Q: What surface does this nanobody cover on its target, a DUF1257 domain-containing protein?

Target: MTEPKFDLPPKAPPEVVAERDALADEVCRELARTGLPVHRGDLDDSAEKRPGARVHVTPFVDGGVYVNWTTNAELRDTALDLFAQGIDYADPPPVLRHYNSVLQHMRAALSEILASAGFEVTEPDRHGHGSMIQVKGFRP

Starting nanobody: QVQLVESGGGLVQPGRSLRLSCAASGYIYILFDRAWYRQAPGKQRELVASIGMMGSTYYADSVKGRFTISRDNGKNTVYLQMNSLKPEDTAVYYCNVDEGVYWGQGTQVTVSS

The predicted pose of the binder on its target:
């Protein structure tokens, strides 16, 4: 007998996921109102192609609403090509450093913008690196 | 949708080694932080090791010096080399991308005499 297959983390109840979807829509509306390009990253495959804020919902009990920044494909693909070839971490290529800097500064900006609009935001886990913020709620 | 495939788990005796692998679909995910978590029966899921886009690493105290996280960017794969395995390392090991947004299905590691 094969060992039981482990599933992904348990799914949250449908009503919790619906609340997350509604919250994600509120996040998208606010970011659009501020003039930032924004899209739902979890609803179709085109999210990878559009620069701007990417809003993503996960359906797991320990999930939520996540936001990060997506650069133009040209910058991202340049960074990807360099990264895939291997890099000297003691002296990373300038384009990779720039790409990382854009992600980090935009994450901080998104966090501050959403907090000022009444969203409850949290920092990502302190693994020493990360590009996502989590939105926990909205108190307009 | 991200696809993460873990492999390399199994049953081993204490003191032995295992190497876990986690392949991710698409090259975009080599730019993100990669991590290994584990969950033992009756315990909360815990971070074991992580590696960032710029090469920094983190290890839980319980595995520091015994486990090594690494990545092969050409294969979009992250590894966990687990040496000097102990019974308390018994758990399901999960790989992770985007700080908990994407998870693999897990691979069982059992360390028993």
């Amino acid at each position: 007998m094969t060992e039981p297959k482990f599933d992904l983390p348990p799914k949250a109840p449908p009503e919790v996921v619906a609340e997350r979807d509604a919250l994600a829509d509120e996040v998208c509306r606010e970011l659009a109102r501020t003039g930032l390009p924004v899209h739902r990253g979890d609803l179709d495959d085109s999210a990878e192609k559009r620069p701007g804020a990417r809003v993503h919902v996960t359906p797991f009990v320990d999930g939520g609403v996540y936001v990060n920044w997506t650069t133009n494909a040209e910058l991202r693909d340049t960074a990807l090509d360099l990264f895939a070839q291997g890099i000297d971490y003691a002296d990373p290529p300038p384009v990779l450093r720039h790409y990382n800097s854009v992600l980090q500064h935009m994450r901080a900006a998104l966090s501050e913008i959403l907090a000022s609009a009444g969203f409850e935001v949290t920092e990502p886990d302190r693994h020493g690196h990360g590009s996502m913020i989590q939105v926990k709620g909205f108190r307009p | 949708q991200v696809q993460l495939v873990e492999s390399g788990g199994g049953l081993v005796q204490p003191g032995r080694s295992l190497r876990l692998s986690c392949a991710a679909s698409g090259y975009i995910y080599i730019l993100f932080d990669r991590a290994w978590y584990r969950q033992a029966p009756g315990k909360q899921r815990e971070l074991v090791a992580s590696i960032g886009m710029m090469g920094s690493t983190y290890y839980a105290d319980s595995v520091k010096g015994r486990f090594t996280i690494s990545r092969d960017n050409g294969k979009n794969t992250v590894y966990l080399q687990m040496n000097s395995l102990k019974p308390e390392d018994t758990a399901v090991y999960y790989c992770n991308v985007d700080e908990g947004v994407y998870w693999g299905q897990g691979t069982q590691v059992t360390v028993s005499s």

A: Numbering each chain sequentially, binder loops CDR1 and CDR2 cover a helical patch around target Leu80, Phe83 and Tyr99. CDR3 lies across target His56, Tyr66 and Met132. All structures and binding effects here are computed estimates, untested by experiment.

Q: Would you keep the I30M/V101S mutant or drop it?

A: Either way; predicted binding hardly shifts, so the starting design stays. Binder Met30 trades target Leu80 for Ala84 while holding Phe83. Ser101 exchanges valine's nonpolar contacts for a hydrogen bond to target His56.

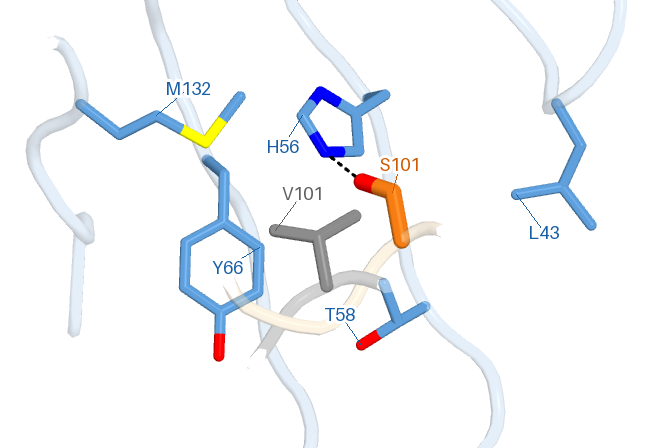
V101S near target His56, Thr58 and Tyr66, with the old side chain gray, the new one orange and target residues blue. Dashes in these pictures mark polar contacts in a single prediction; the description keeps to bonds found in a majority of the models.

Q: Does Y29D/D33S/S50G/V101I reduce affinity?

A: Yes, predicted affinity falls. Binder Ser33 lacks aspartate's hydrogen bond to the target Gly130 backbone, and Ile101 trades target Thr58 for Met132. Positions 29 and 50 remain marginal contacts. No single replacement can be blamed.

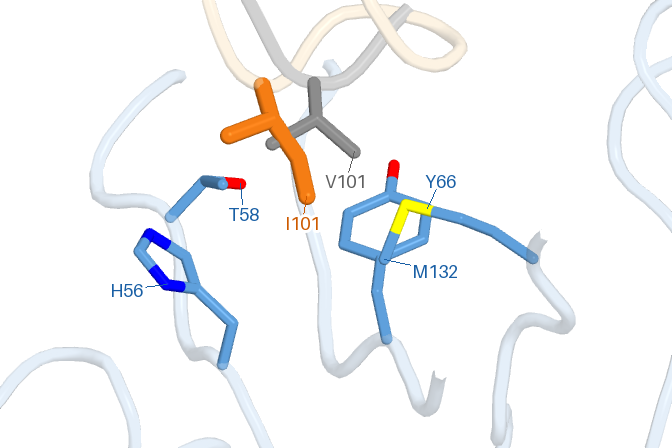
V101I beside target His56, Tyr66 and Met132.

Q: Is the binder improved by D98E/Y102H?

A: It appears so in the model, making this the best design so far. In CDR3, the longer Glu98 keeps target Met132 and adds a salt bridge to Arg54 and a hydrogen bond to Asn68. His102, where tyrosine made little contact, hydrogen-bonds to target Glu48. These gains may outweigh Glu98's proximity to that like-charged residue.

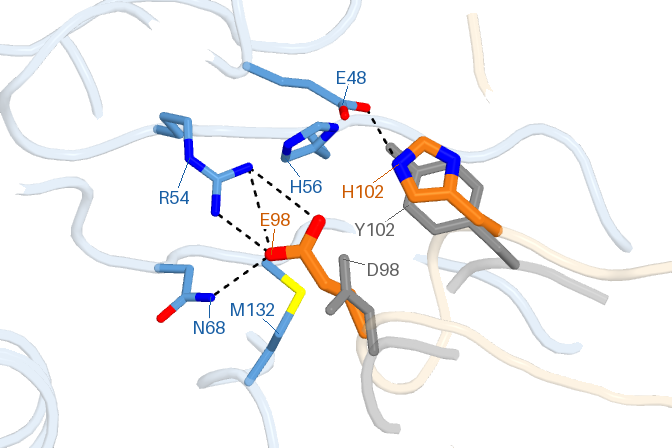
D98E/Y102H with target Glu48, Arg54 and Asn68.

Q: Would you expect D33S/H102Y to destabilise that complex?

A: No, predicted stability is about the same, and neither replacement is kept. Binder Ser33 loses the target Gly130 bond, and Glu98 loses Arg54 and Asn68. Possibly compensating, Tyr102 leaves target Glu48 to bond with the Leu43 backbone, while binder Phe32 also meets Leu43.

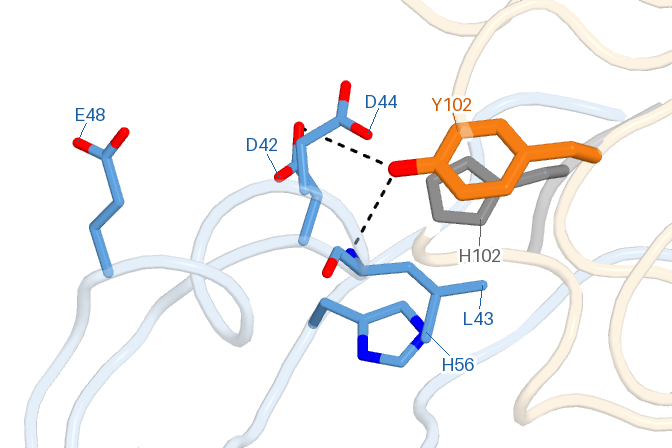
H102Y near target Leu43 and Glu48.

Q: Does Y27R/G100N lose or gain affinity?

A: Neither, by prediction, so it is set aside. In CDR1, Arg27 trades tyrosine's contact with target Ala84 for Leu80 and a salt bridge to Asp81. Binder Asn100 replaces glycine's backbone bond to target Thr58 with bonds to Tyr66 and the Asp62 backbone.

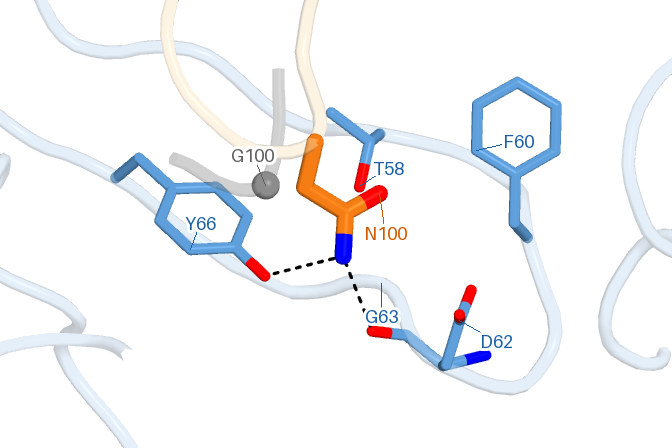
G100N among target Thr58, Asp62 and Tyr66.

Q: Would you keep Y58N/G100W?

A: Drop it; predicted binding suffers. Binder Trp100 rests against target Asp62 and Tyr66 but loses the Thr58 bond, and its bulky ring may suit this polar spot poorly. In CDR2, Asn58 meets target Gly128, where tyrosine grazed His129.

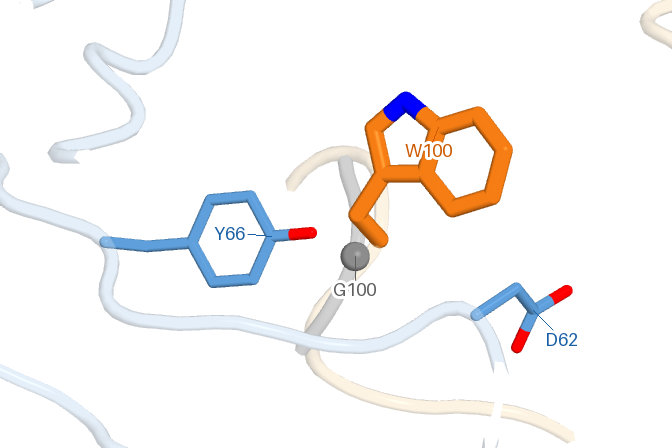
G100W against target Asp62 and Tyr66.

Q: Does Y27R/D33S/G100N/H102Y reduce affinity?

A: No, it raises predicted affinity and becomes the best design so far, although each constituent pair was neutral. The binder repositions, with Arg27 bridging to target Asp81, Tyr102 bonding to Asp44 instead of Glu48, and framework Asn73 bonding to the Phe83 backbone. Ser33 and Asn100 make only faint contact, and Glu98 loses its salt bridge. The benefit may lie in the new placement as a whole.

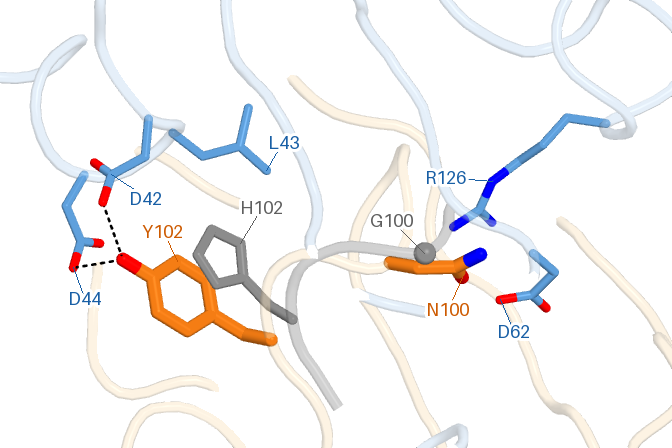
G100N/H102Y near target Asp44 and Asp62, with the old binder laid onto the new pose.

Q: Is this binder improved by I30V/M54L/E99N/V101L?

A: It appears not; modelled binding worsens. The shorter binder Val30 loses target Leu80 and Ala84, and Leu54 loses Phe83. Asn99 adds a bond to the target Pro124 backbone and Leu101 adds Tyr66 and Met132, but these may not offset thinner coverage of the helical patch.

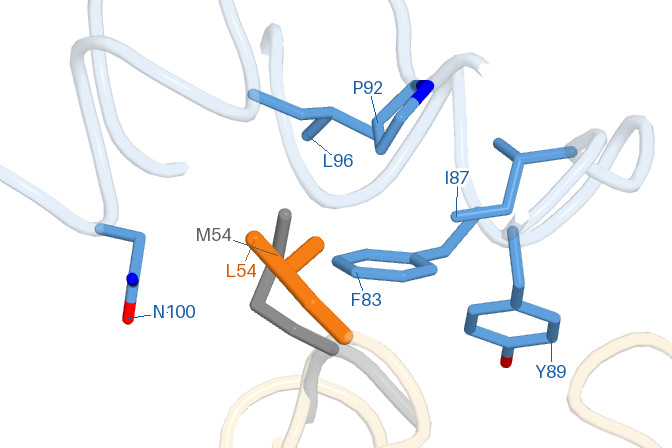
M54L near target Phe83, Pro92 and Asn100.

Q: Would you expect Y29T/Y102Q to destabilise the complex?

A: No, the complex is predicted to be stabilised, and this becomes the best design so far. Both binder tyrosines give up hydrogen bonds to target Asp44; Thr29 has no steady partner and Gln102 only brushes Phe60. Removing the rings may let other residues settle: binder Ile28 gains target Leu43, Phe32 gains Met132, and Gly74 bonds backbone to backbone with Ala84.

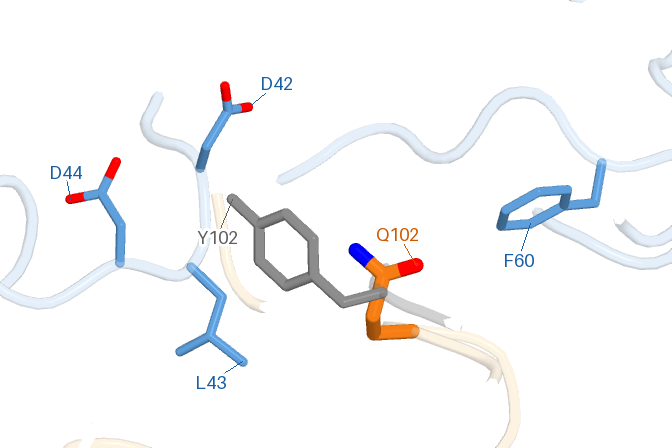
Y102Q near target Asp44 and Phe60.

Q: Does E98L/V101R lose or gain affinity?

A: It loses predicted affinity. Binder Glu98 by now hydrogen-bonds to the side chain and backbone of target Ser131; leucine's side chain cannot, and meets Asp125 instead. Arg101 abandons valine's contacts with target Leu43 and Met132, nonpolar partners that probably suit a charge poorly.

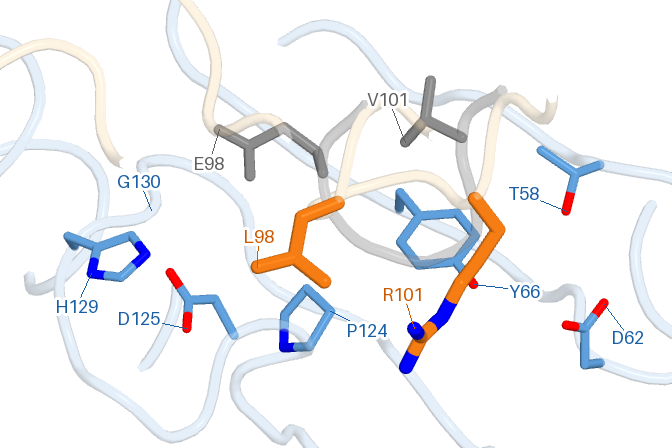
E98L/V101R near target Tyr66, Pro124 and Asp125.

Q: Would you keep Y58I/N100T?

A: Drop it; computed binding weakens. The binder shifts, and Ile58 meets target His129 rather than His127. Binder Asn100 bonds to the target Asp62 backbone in the best design so far, whereas the shorter threonine finds no firm partner. The Gly74 bond to target Ala84 also disappears.

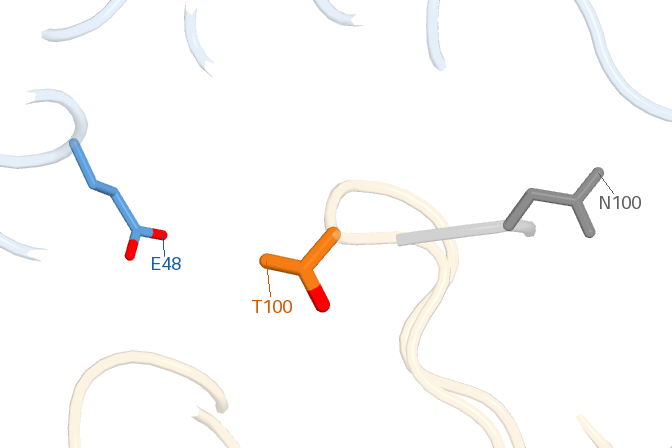
N100T near target Glu48, with the old binder laid onto the new pose.

Q: Does I30G/S33D/M53F/Q102Y reduce affinity?

A: Yes, predicted affinity drops sharply. Lacking a side chain, binder Gly30 surrenders target Leu80, Phe83 and Ala84. In a shifted pose, Asp33 bridges to target Arg126, Phe53 adds Leu96 and Tyr102 bonds to Glu48, but binder Ile28 and Phe32 leave target Leu43. The lost hydrophobic contact plausibly outweighs those gains.

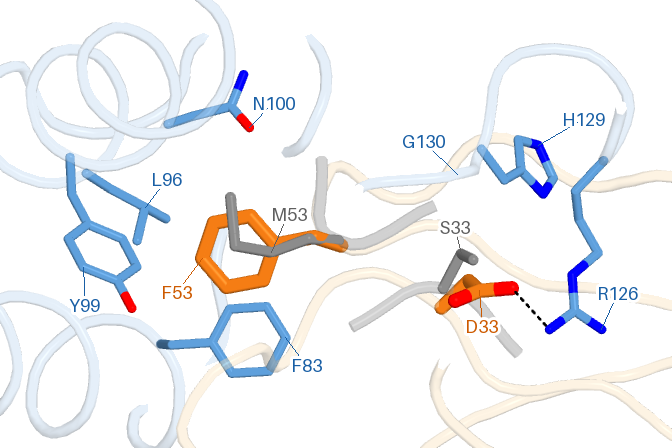
M53F/S33D with target Phe83, Leu96, Arg126 and His129.

Q: Is the binder improved by L31Y/G52L?

A: It appears not; predicted binding is far worse. Binder Leu31 nestles among target Arg76, Ala79, Leu80, Phe83 and Tyr99, whereas Tyr31 holds no steady contact. Leu52 only skims the target His129 loop. Added bulk at either position may force the accompanying shift, which pulls binder Arg27 and Ile30 from their partners.

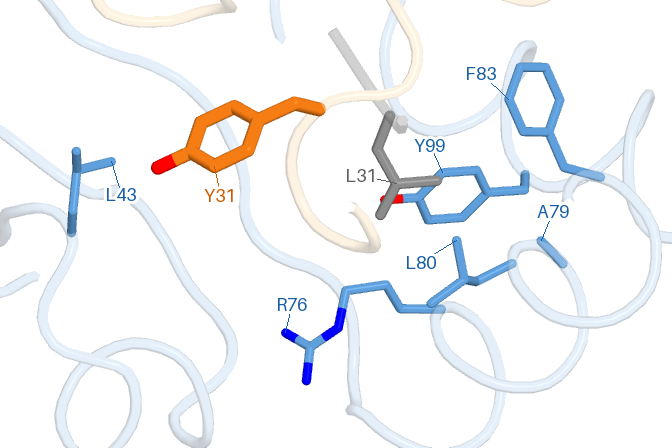
L31Y near target Leu80, Phe83 and Tyr99.

Q: Would you expect I28M/S50N/M54S/Q102L to destabilise the complex?

A: Yes, the prediction is for severe destabilisation. Binder Met28 keeps target Arg76 but loses Leu43 and Asp44, while little Ser54 gives up Phe83 and Pro92. Asn50 moves its hydrogen bond from target His129 to Asp125, and Leu102 reaches Leu43. Reduced hydrophobic burial at 28 and 54 is a plausible cause.

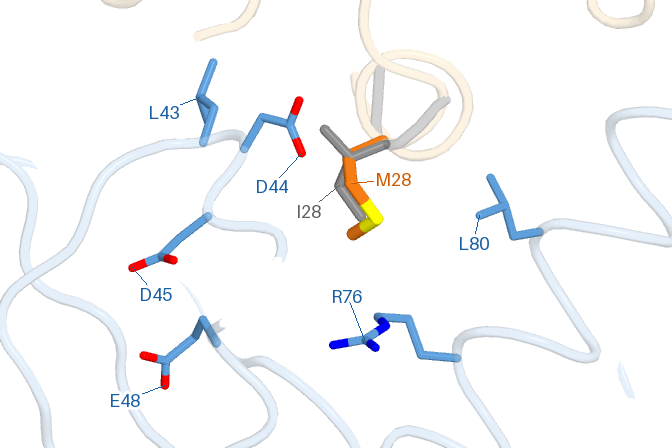
I28M near target Leu43, Asp44 and Arg76.

Q: Does I28Y/L31W lose or gain affinity?

A: It loses affinity in the model. Binder Tyr28 bonds to target Arg76 but leaves Leu43 and Asp44. Trp31 extends to target Leu96, Asn100 and Leu103, while binder Met53 loses Phe83, Tyr99 and Asn100. The large ring seems to displace its own neighbour.

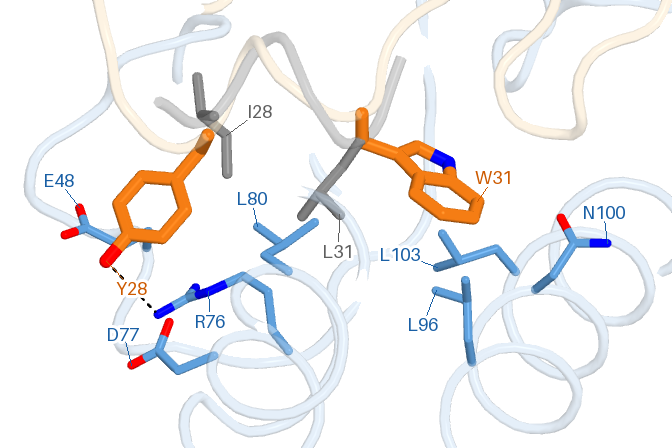
L31W/I28Y with target Arg76, Leu80, Leu96 and Leu103.

Q: Would you keep S56D/T57V?

A: Either way; predicted binding is about level, and the best design so far stands. In CDR2, Asp56 preserves serine's hydrogen bond to target His129, while position 57 stays peripheral.

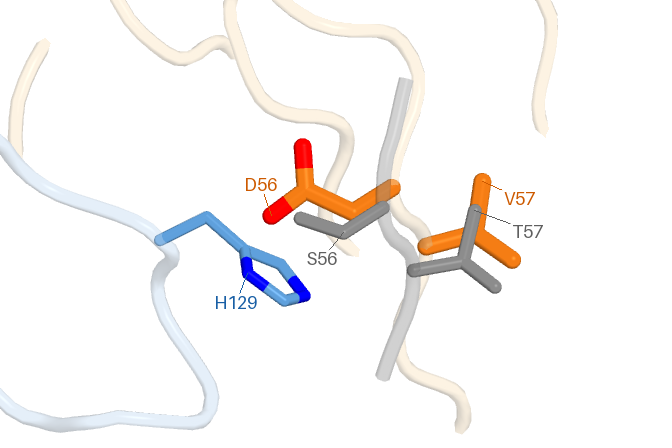
S56D/T57V beside target His129.

Q: Does L31G/S50N reduce affinity?

A: Yes, computed affinity declines. Binder Gly31 vacates leucine's helical niche, merely grazing target Leu80, and Ile30 loses Ala84. Asn50 again switches its bond from target His129 to Asp125. The emptied niche is the likelier cause, though it is not isolated.

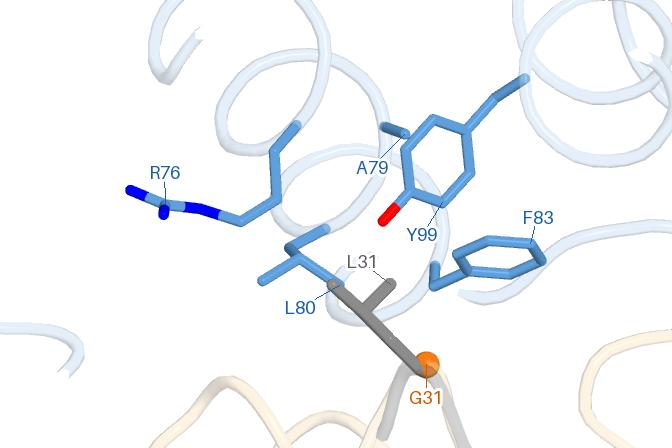
L31G near target Ala79, Leu80 and Phe83.

Q: Is the binder improved by L31F/S50K?

A: It appears not; predicted binding worsens. Binder Phe31 keeps all of leucine's partners, and Lys50 trades the target His129 hydrogen bond for a salt bridge to Asp125. The contacts alone do not explain the decline.

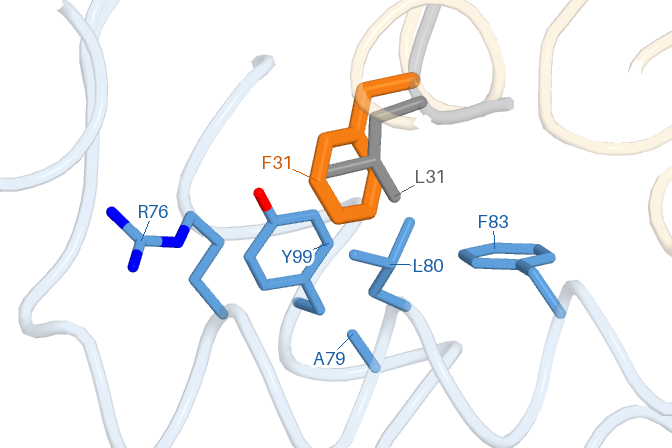
L31F among target Leu80, Phe83 and Tyr99.

Q: Which design is best overall?

A: The one reached with Y29T/Y102Q. It differs from the start by Y27R/Y29T/D33S/D98E/G100N/Y102Q and is predicted to bind far better, with a confidently modelled interface.

Final nanobody: QVQLVESGGGLVQPGRSLRLSCAASGRITILFSRAWYRQAPGKQRELVASIGMMGSTYYADSVKGRFTISRDNGKNTVYLQMNSLKPEDTAVYYCNVEENVQWGQGTQVTVSS

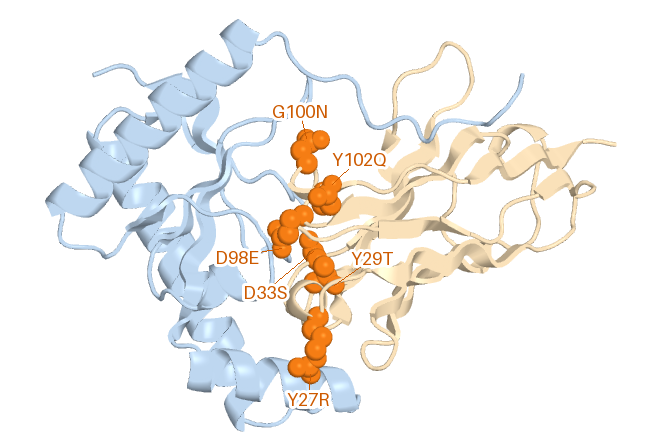
The final complex, with the target pale blue, the binder pale orange and side chains differing from the start as orange spheres.

Q: What does this target want from a binder?

A: The predictions favor medium-sized hydrophobic side chains: binder Ile30, Leu31, Met53 and Met54 around target Phe83, and Ile28, Phe32 and Val101 against target Leu43.

Around these, they favor complementary polar groups. Binder Arg27 and Arg45 pair with target Asp81 and Asp62, Glu98 bonds to Ser131, Asn100 to the Asp62 backbone, and Ser50 and Ser56 to His129. Threonine at 29 with glutamine at 102 does better than tyrosine at both.

They disfavor mutants that shrink binder position 30 or 54, put glycine or an aromatic ring at 31, lengthen Ser50, or charge 101. Every replacement came with others, so these preferences are inferences, and a new salt bridge alone does not ensure better predicted binding.